# Side-chain chemistry at a nanobody interface with a flavodoxin-like domain

A largely helical protein surface that mixes aliphatic side chains with amides and charged groups poses a problem of compromise. A binder must cover the nonpolar atoms without stranding polar ones away from water. Here a 113-residue nanobody (VHH) faces such a surface on a bacterial flavodoxin-like domain-containing protein.

Target sequence: MKTAVIYYSRTGHSKRIAQAIGESLGVEPMNIKQKPKLSDVDLLFVVGGIYGGKSSPDLQSYMINVKNDQVNKAALVTSCMSKNTKQNEIRIVMKLNGIDVAEEEFICQGNFLFFGKGHPSDEDVNNAVAFANRMLAKQSMS

Starting nanobody: QVQLQESGGGLVQAGGSLRLSCAASGNDFRLRFMGWYRQAPGKEREFVAAISTGGNTEYADSVKGRFTISRDNAKNTVYLQMNSLKPEDTAVYYCASIFGSYWGQGTQVTVSS

This is the structural model for those sequences.
Amino acid sequence: MKTAVIYYSRTGHSKRIAQAIGESLGVEPMNIKQKPKLSDVDLLFVVGGIYGGKSSPDLQSYMINVKNDQVNKAALVTSCMSKNTKQNEIRIVMKLNGIDVAEEEFICQGNFLFFGKGHPSDEDVNNAVAFANRMLAKQSMS
Amino acid sequence: QVQLQESGGGLVQAGGSLRLSCAASGNDFRLRFMGWYRQAPGKEREFVAAISTGGNTEYADSVKGRFTISRDNAKNTVYLQMNSLKPEDTAVYYCASIFGSYWGQGTQVTVSS
């Protein structure tokens, strides 16, 4: 079972979540801006934020080229909160590239009472790690 | 510069069929993933169907089995065949690149009961 964690982070929120997931899974999270190569990945975690209702252009450009001969299954981890805080377009493109994307998506709640200025809470980070471990367990039982 | 133009909308009775077309002028890597979205009055815009240049497709659950997306790469055109239409399919239908960089102006589809 080979797992990988990739992220894009403008504000550090997605990076913090990706680092916590990576530590729990024993893998180093990879910043997509470094254009990491993926090979033989059984389960990929894609950690990203939503900016203006969309995933970032950098993440979009990277994900266009990730195909099912590199990655078997993926799960999405979304690092910011709003009415439209889903990585919908990333999901569609990955599916069109033949990747099996988990229906459950983790959405970090954040602490909006501080007007979006803080890091994700420790509870949000812990919940993201719990989500990642549940996805890994489901993959192992298949 | 890419422009998208929809056509084929109109009024149809429930159970009927329509075929939408989306012609793209220009070329851009973002046209590799094209799709249809729709927006009914008072509702948020929603995903309908998507297609890659390789012919792989995705559909919203509400249209699976009734709608078929296709494309002709040589004509730079994407199609949406809509069968078994229901009044709840009434909306403005937009052709778009999946990441939202390019949008058509929309074409009205009205399904009467």
């Amino acid at each position: 079972m080979k797992t990988a964690v990739i992220y894009y982070s403008r504000t550090g929120h997605s990076k913090r979540i990706a680092q916590a997931i990576g530590e729990s899974l024993g893998v180093e999270p990879m910043n997509i801006k470094q254009k990491p190569k993926l090979s033989d990945v059984d389960l990929l975690f894609v950690v990203g934020g939503i900016y203006g209702g969309k995933s970032s252009p950098d993440l979009q450009s990277y994900m266009i080229n990730v195909k099912n001969d590199q990655v078997n299954k993926a799960a999405l981890v979304t690092s910011c909160m709003s009415k439209n805080t889903k990585q919908n377009e990333i999901r569609i493109v990955m599916k069109l590239n033949g990747i099996d994307v988990a229906e459950e998506e983790f959405i970090c709640q954040g602490n909006f009472l501080f007007f979006g200025k803080g890091h994700p809470s420790d509870e949000d980070v812990n919940n993201a790690v719990a989500f990642a471990n549940r996805m890994l367990a489901k993959q192992s039982m298949s | 510069q890419v422009q998208l133009q929809e056509s084929g909308g109109g009024l149809v009775q429930a159970g009927g069929s329509l075929r939408l077309s989306c012609a793209a002028s220009g070329n851009d890597f973002r046209l590799r993933f094209m799709g249809w979205y729709r927006q009914a009055p008072g509702k948020e815009r929603e995903f309908v169907a998507a297609i890659s240049t390789g012919g792989n497709t995705e559909y919203a659950d509400s249209v699976k089995g009734r709608f078929t997306i296709s494309r002709d790469n040589a004509k730079n055109t994407v199609y949406l065949q809509m069968n078994s239409l229901k009044p709840e399919d009434t909306a403005v239908y937009y052709c778009a690149s999946i990441f939202g960089s390019y949008w058509g102006q929309g074409t009205q589809v009205t399904v009467s009961s």

All structures and binding outcomes are computational estimates, and none has been measured. Residues are numbered sequentially along each chain, not by an antibody scheme. Mutations are always in the binder, and each design is built from and compared with the incumbent, the best design so far.

In the starting model, binder F33, F47, I98 and F99 between them cover the target's I64, I92, V93 and L96. Binder R32 hydrogen-bonds to target N65, and binder E58 forms a salt bridge with target K95.

## CDR3 and the target's helices

Swapping in I98->F and F99->P, both in CDR3, is predicted to make the nanobody a stronger binder. Binder I98 touches target E89, I92 and V93, whereas F98 keeps only E89. P99 retains target Q60 and I64 and adds S61, giving up E89, I90 and V93.

The binder's G100 backbone gains a hydrogen bond to target Q60, and binder S101 bonds to both Q60 and E89. Binder F29 leaves target I64, and the R32 hydrogen bond and E58 salt bridge disappear. Proline restricts the backbone and may hold the loop in a shape suited to the new bonds, though neither mutation is isolated. This design becomes the incumbent.

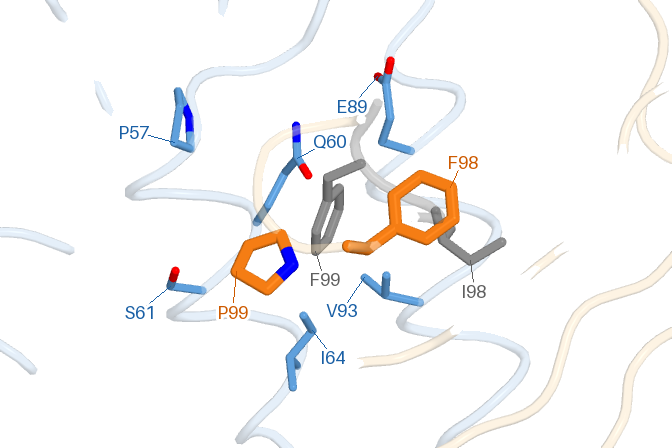
I98->F and F99->P near target Q60, I64 and E89, with the old binder laid onto the new pose, old side chains in gray, new ones in orange and target residues in blue. The close-ups each come from a single predicted structure, whose polar contacts are dashed; the text follows the consensus of the predictions, so the two can differ.

## The three loops around target L96 and Q60

Combining F33->Y in CDR1 with A50->Y in CDR2 greatly weakens predicted binding. In the incumbent, binder F33 lies against target I64, V93, L96 and N97, and the small A50 also meets L96. The variant has no reliable placement, so its contacts are unknown. Two tyrosines may crowd this area, and the pair is discarded.

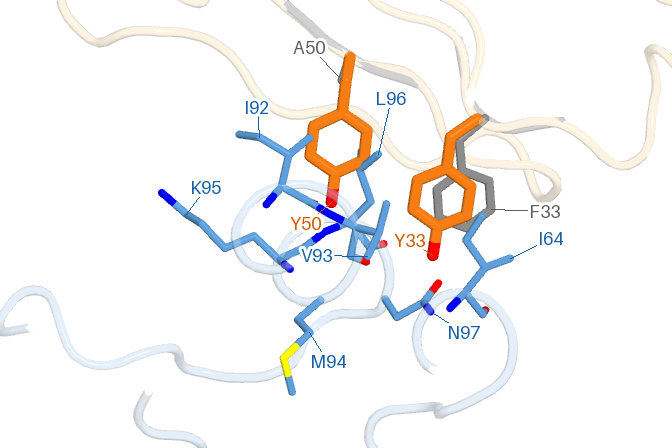
F33->Y and A50->Y laid onto the incumbent's pose, near target I64, V93, L96 and N97.

With F98->L and G100->D in CDR3, the binder is expected to hold the target more loosely. Binder L98 still touches target E89, while D100 keeps the backbone bonds to target K54 and Q60 and adds contact with P57. No lost contact explains the decline, although an acid near target E89 could be unfavorable. The incumbent stands.

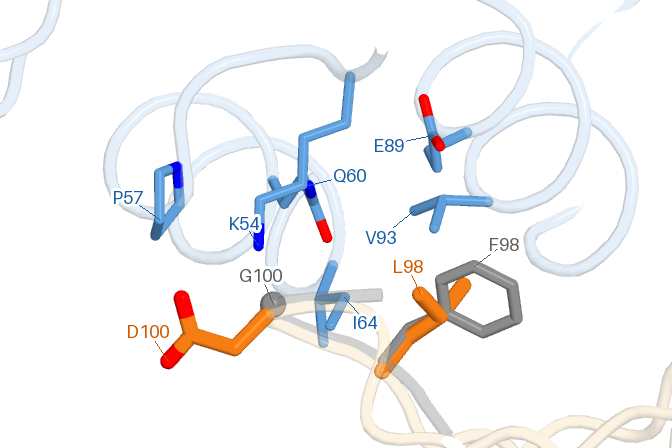
F98->L and G100->D with target K54, P57, Q60 and E89.

Introducing F33->Y in CDR1 with S52->T and T57->S in CDR2 gives a weaker binder in the model. Binder Y33 preserves the ring's packing and adds hydrogen bonds to target K67 and N97. T52 settles against target L96, which serine only grazed, and position 57 remains marginal. However, binder N56 loses its hydrogen bond to the backbone of target L96. A disturbed CDR2 may outweigh the new bonds, and none of these mutations is kept.

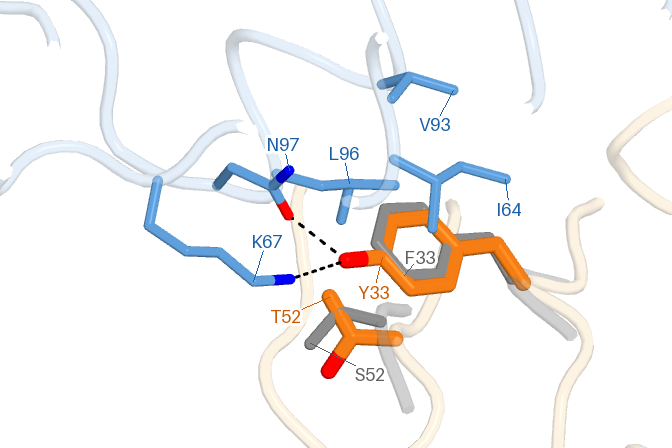
F33->Y and S52->T with target I64, K67, L96 and N97.

The CDR2 pair I51->S and S52->A sharply weakens computed binding. Binder position 51 only brushes target L96 before and after, and A52 makes fuller contact with it than serine does. These contacts do not account for the loss. Position 51 usually faces inward in nanobodies, so the isoleucine may be supporting the loop. Both mutations are dropped.

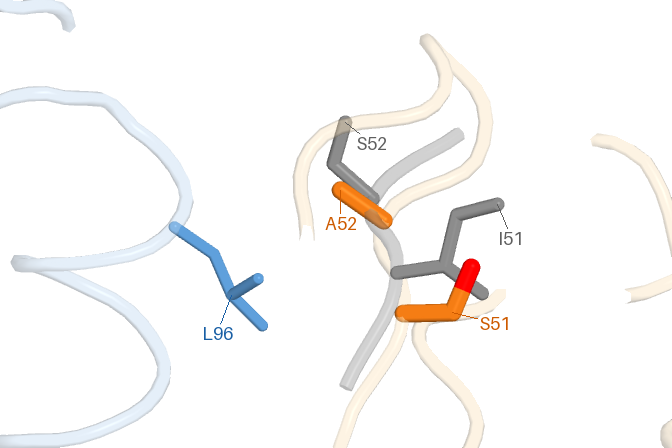
I51->S and S52->A beside target L96.

## CDR3 and CDR2 at the polar rim

Once P99->F, G100->P and S101->A are placed in CDR3, the binder is predicted to bind far more loosely, with no dependable pose. In the incumbent, P99 rests on target Q60, S61 and I64, the G100 backbone bonds to target K54 and Q60, and S101 bonds to target Q60 and E89. Proline lacks a backbone NH and alanine a hydroxyl, so this network probably cannot survive. The incumbent is retained.

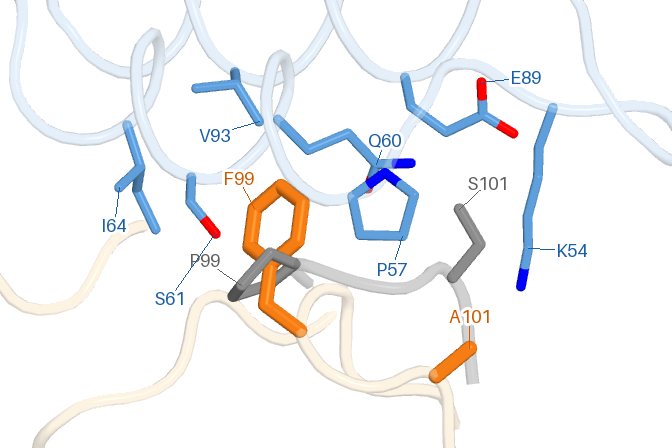
P99->F and S101->A with target K54, Q60, I64 and E89.

Swapping in I51->P and E58->D in CDR2 with F98->V in CDR3 leaves a much weaker predicted binder, whose position on the target is uncertain. The original I51 grazes target L96, E58 lies along K95 and L96, and F98 meets E89. Proline could distort the strand leading into CDR2, while the other two mutations shorten contacting side chains. Their effects cannot be separated, and all are set aside.

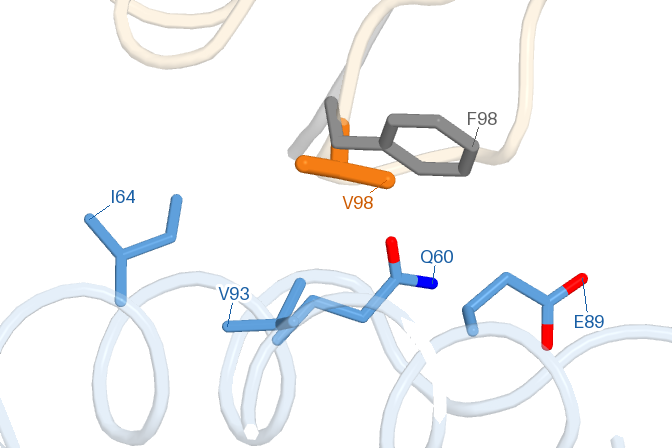
F98->V with target Q60, I64, E89 and V93.

S52->V in CDR2 together with S101->Q in CDR3 greatly weakens modelled binding. Binder V52, like serine, hardly reaches target L96. Q101 touches target E89 but loses serine's contact with K54 and its hydrogen bonds to Q60 and E89. The binder's R32 bond to target N65 and E58 salt bridge to target K95 both return, yet apparently do not compensate. The incumbent is unchanged.

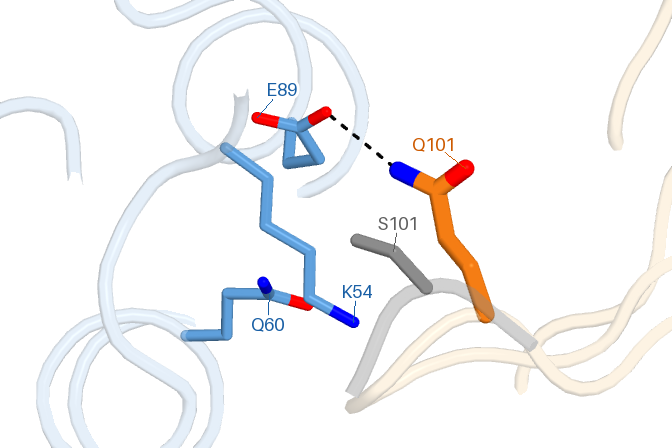
S101->Q with target K54, Q60 and E89.

## The aromatic and aliphatic contacts around target I92 to N97

With F33->Y in CDR1 and E58->L in CDR2, the binder is expected to bind more tightly. Binder Y33 keeps its packing on target I64, V93, L96 and N97 and adds a hydrogen bond to N97. L58 keeps target K95 and L96 and also reaches I92.

The incumbent's E58 forms no salt bridge, so leucine plausibly trades an unpaired charge for nonpolar contact. Because F33->Y also appears in two unsuccessful designs, its value cannot be judged apart from its partners. Both mutations enter the new incumbent.

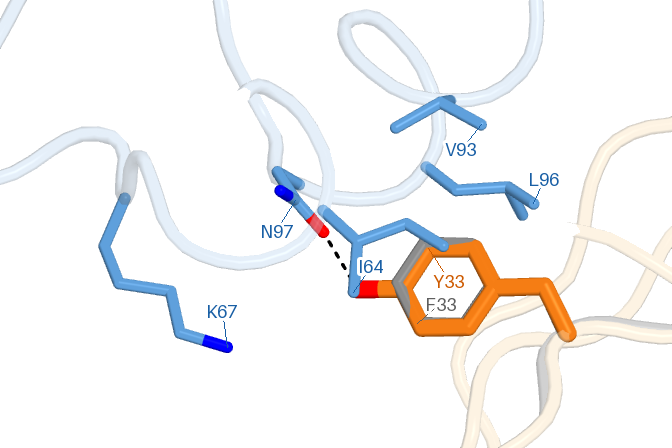
F33->Y with target I64, K67, V93, L96 and N97.

## CDR3 against target K54, P57 and E89

Introducing F29->Y in CDR1 and S101->V in CDR3 yields a far weaker binder by prediction. Binder position 29 makes no consistent contact with either ring. V101 lies against target K54 and E89 but cannot form serine's hydrogen bonds to Q60 and E89, and binder R32 gains contact with target I64. Placing valine against two charged residues may be costly in this loop arrangement. The pair is not adopted.

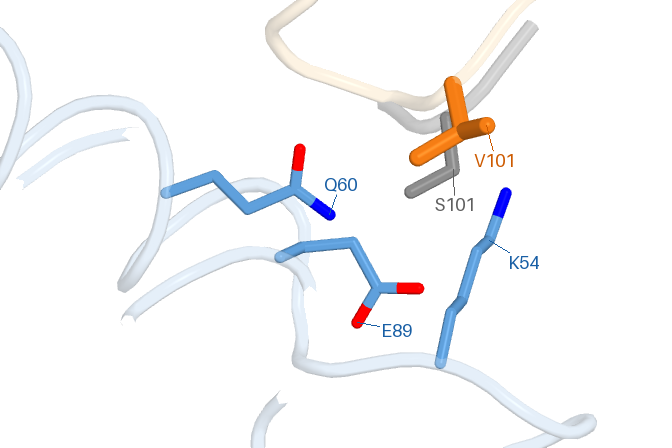
S101->V with target K54, Q60 and E89.

T57->S in CDR2 with G100->L and S101->V in CDR3 strengthens predicted binding. Binder position 57 still only skims target L96. L100 keeps the backbone bond to target Q60, loses the one to K54 and packs against E89. V101 gives up serine's polar contacts and rests on target P57.

The neighboring residues also shift. Binder F98 now covers target I92 and V93, P99 exchanges target S61 and I64 for P57, and A50 draws back from target L96. Valine thus finds a nonpolar partner that it lacks in the preceding design, perhaps because L100 reshapes the loop. All three mutations are carried forward.

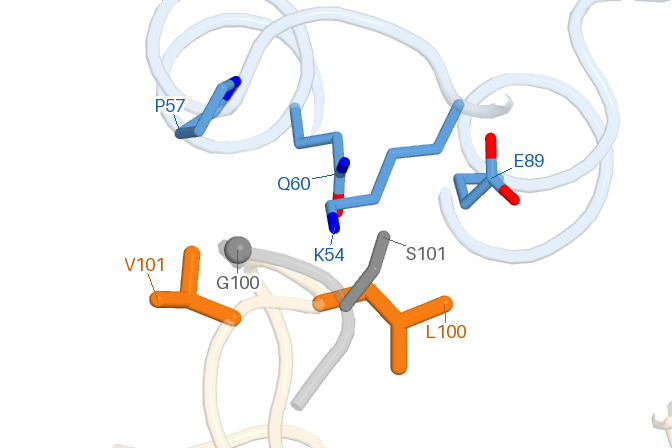
G100->L and S101->V with target K54, P57, Q60 and E89.

Once F98->L and L100->Q are made in CDR3, the binder holds the target more loosely in the model. Binder L98 leaves target I92 and V93 for E89. Q100 retains the backbone bond to target Q60 and swaps packing on E89 for a hydrogen bond to K54. Binder P99 regains target S61, but V101 loses target P57. The added bond seems a poor exchange for the nonpolar packing, and the incumbent stays.

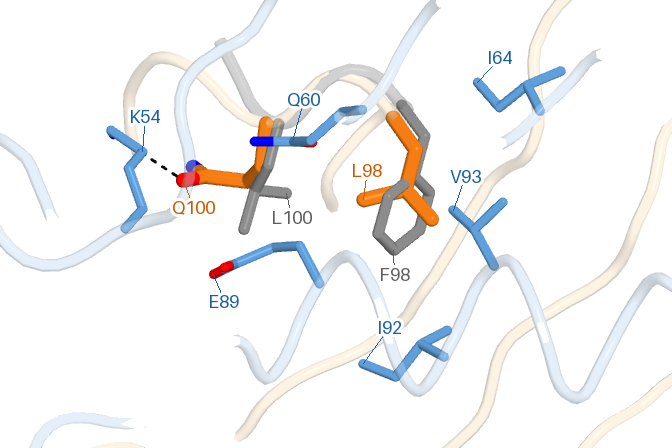
F98->L and L100->Q with target K54, Q60, E89, I92 and V93.

## Both flanks of the site

Swapping in I51->F and S52->M in CDR2 with P99->D in CDR3 is predicted to leave a much weaker binder, and no credible pose emerges. Binder I51 and S52 have little contact with target L96, while P99 sits on target P57 and Q60. Extra bulk may deform CDR2, and aspartate replaces a rigid ring with a charge. The design is rejected.

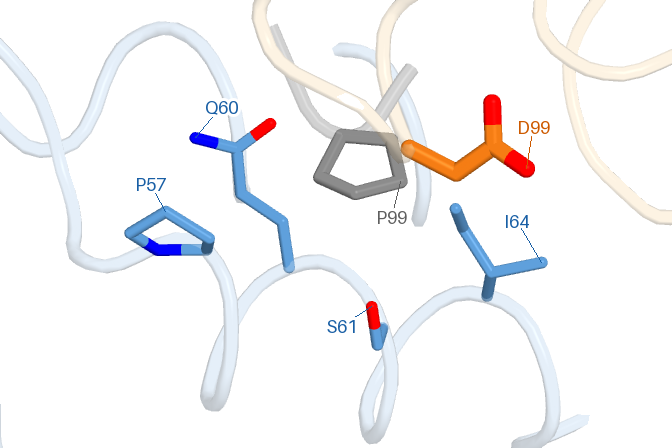
P99->D laid onto the incumbent's pose, near target P57, Q60, S61 and I64.

Y33->V in CDR1, S57->V in CDR2 and L100->Q in CDR3 together severely weaken computed binding, leaving the pose unresolved. The incumbent's Y33 spans target I64, V93, L96 and N97 and bonds to K67 and N97, which a short valine is unlikely to match. Glutamine also replaces the leucine on target E89, while binder S57 has little contact to lose. The incumbent remains.

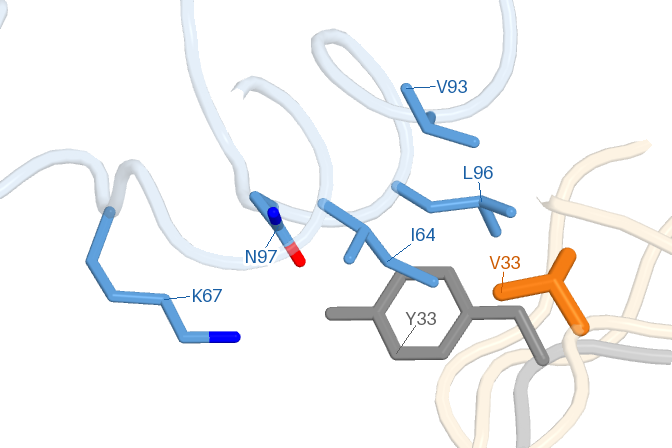
Y33->V with target I64, K67, V93, L96 and N97.

With A50->E in CDR2 and L100->K in CDR3, the binder is expected to bind far more loosely, and it docks differently. Binder A50 sits just short of target I92 and L96, whereas E50 contacts target A130 and hydrogen-bonds to N133. K100 makes no lasting contact, losing those of leucine with target Q60 and E89. A charge facing the nonpolar patch may disfavor the original pose. Neither mutation is retained.

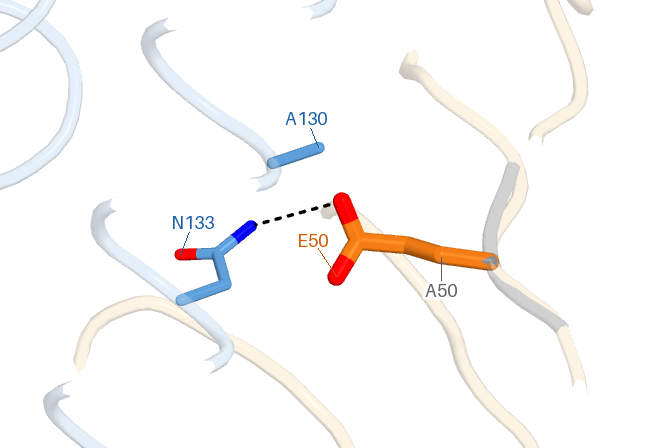
A50->E near target A130 and N133, with the old binder laid onto the new pose.

## What the predictions favor at this site

The best design carries F33->Y, T57->S, E58->L, I98->F, F99->P, G100->L and S101->V. It is predicted to bind far better than the starting nanobody, with a confidently modelled interface.

Final nanobody: QVQLQESGGGLVQAGGSLRLSCAASGNDFRLRYMGWYRQAPGKEREFVAAISTGGNSLYADSVKGRFTISRDNAKNTVYLQMNSLKPEDTAVYYCASFPLVYWGQGTQVTVSS

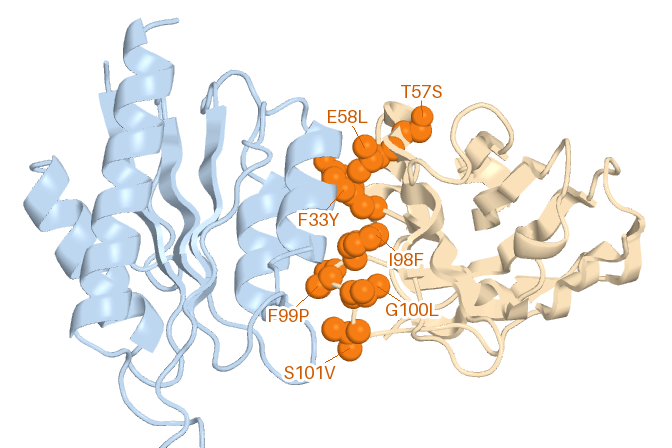
The whole final complex, with the target in pale blue, the binder in pale orange and side chains that differ from the start as orange spheres.

The predictions favor broad nonpolar coverage of target I64, I92, V93 and L96. The binder supplies this with a large aromatic at 33, the framework F47, a leucine at 58 and a phenylalanine at 98. In CDR3, proline at 99 followed by aliphatic residues at 100 and 101 suits target P57, Q60 and E89. Hydrogen bonds complete the interface, running from binder Y33 to target K67 and N97, from binder N56 to the target L96 backbone, and from the binder L100 backbone to target Q60. The starting salt bridge appears dispensable.

Since mutations always come in groups, the cautions apply to combinations. The models disfavor designs that put bulk or charge at binder position 50, alter I51 or S52, shrink the aromatics at 33 or 98, replace P99, or place a polar or charged side chain at 100. At 101 they favor either a serine that can hydrogen-bond or a valine that, alongside L100, can reach target P57.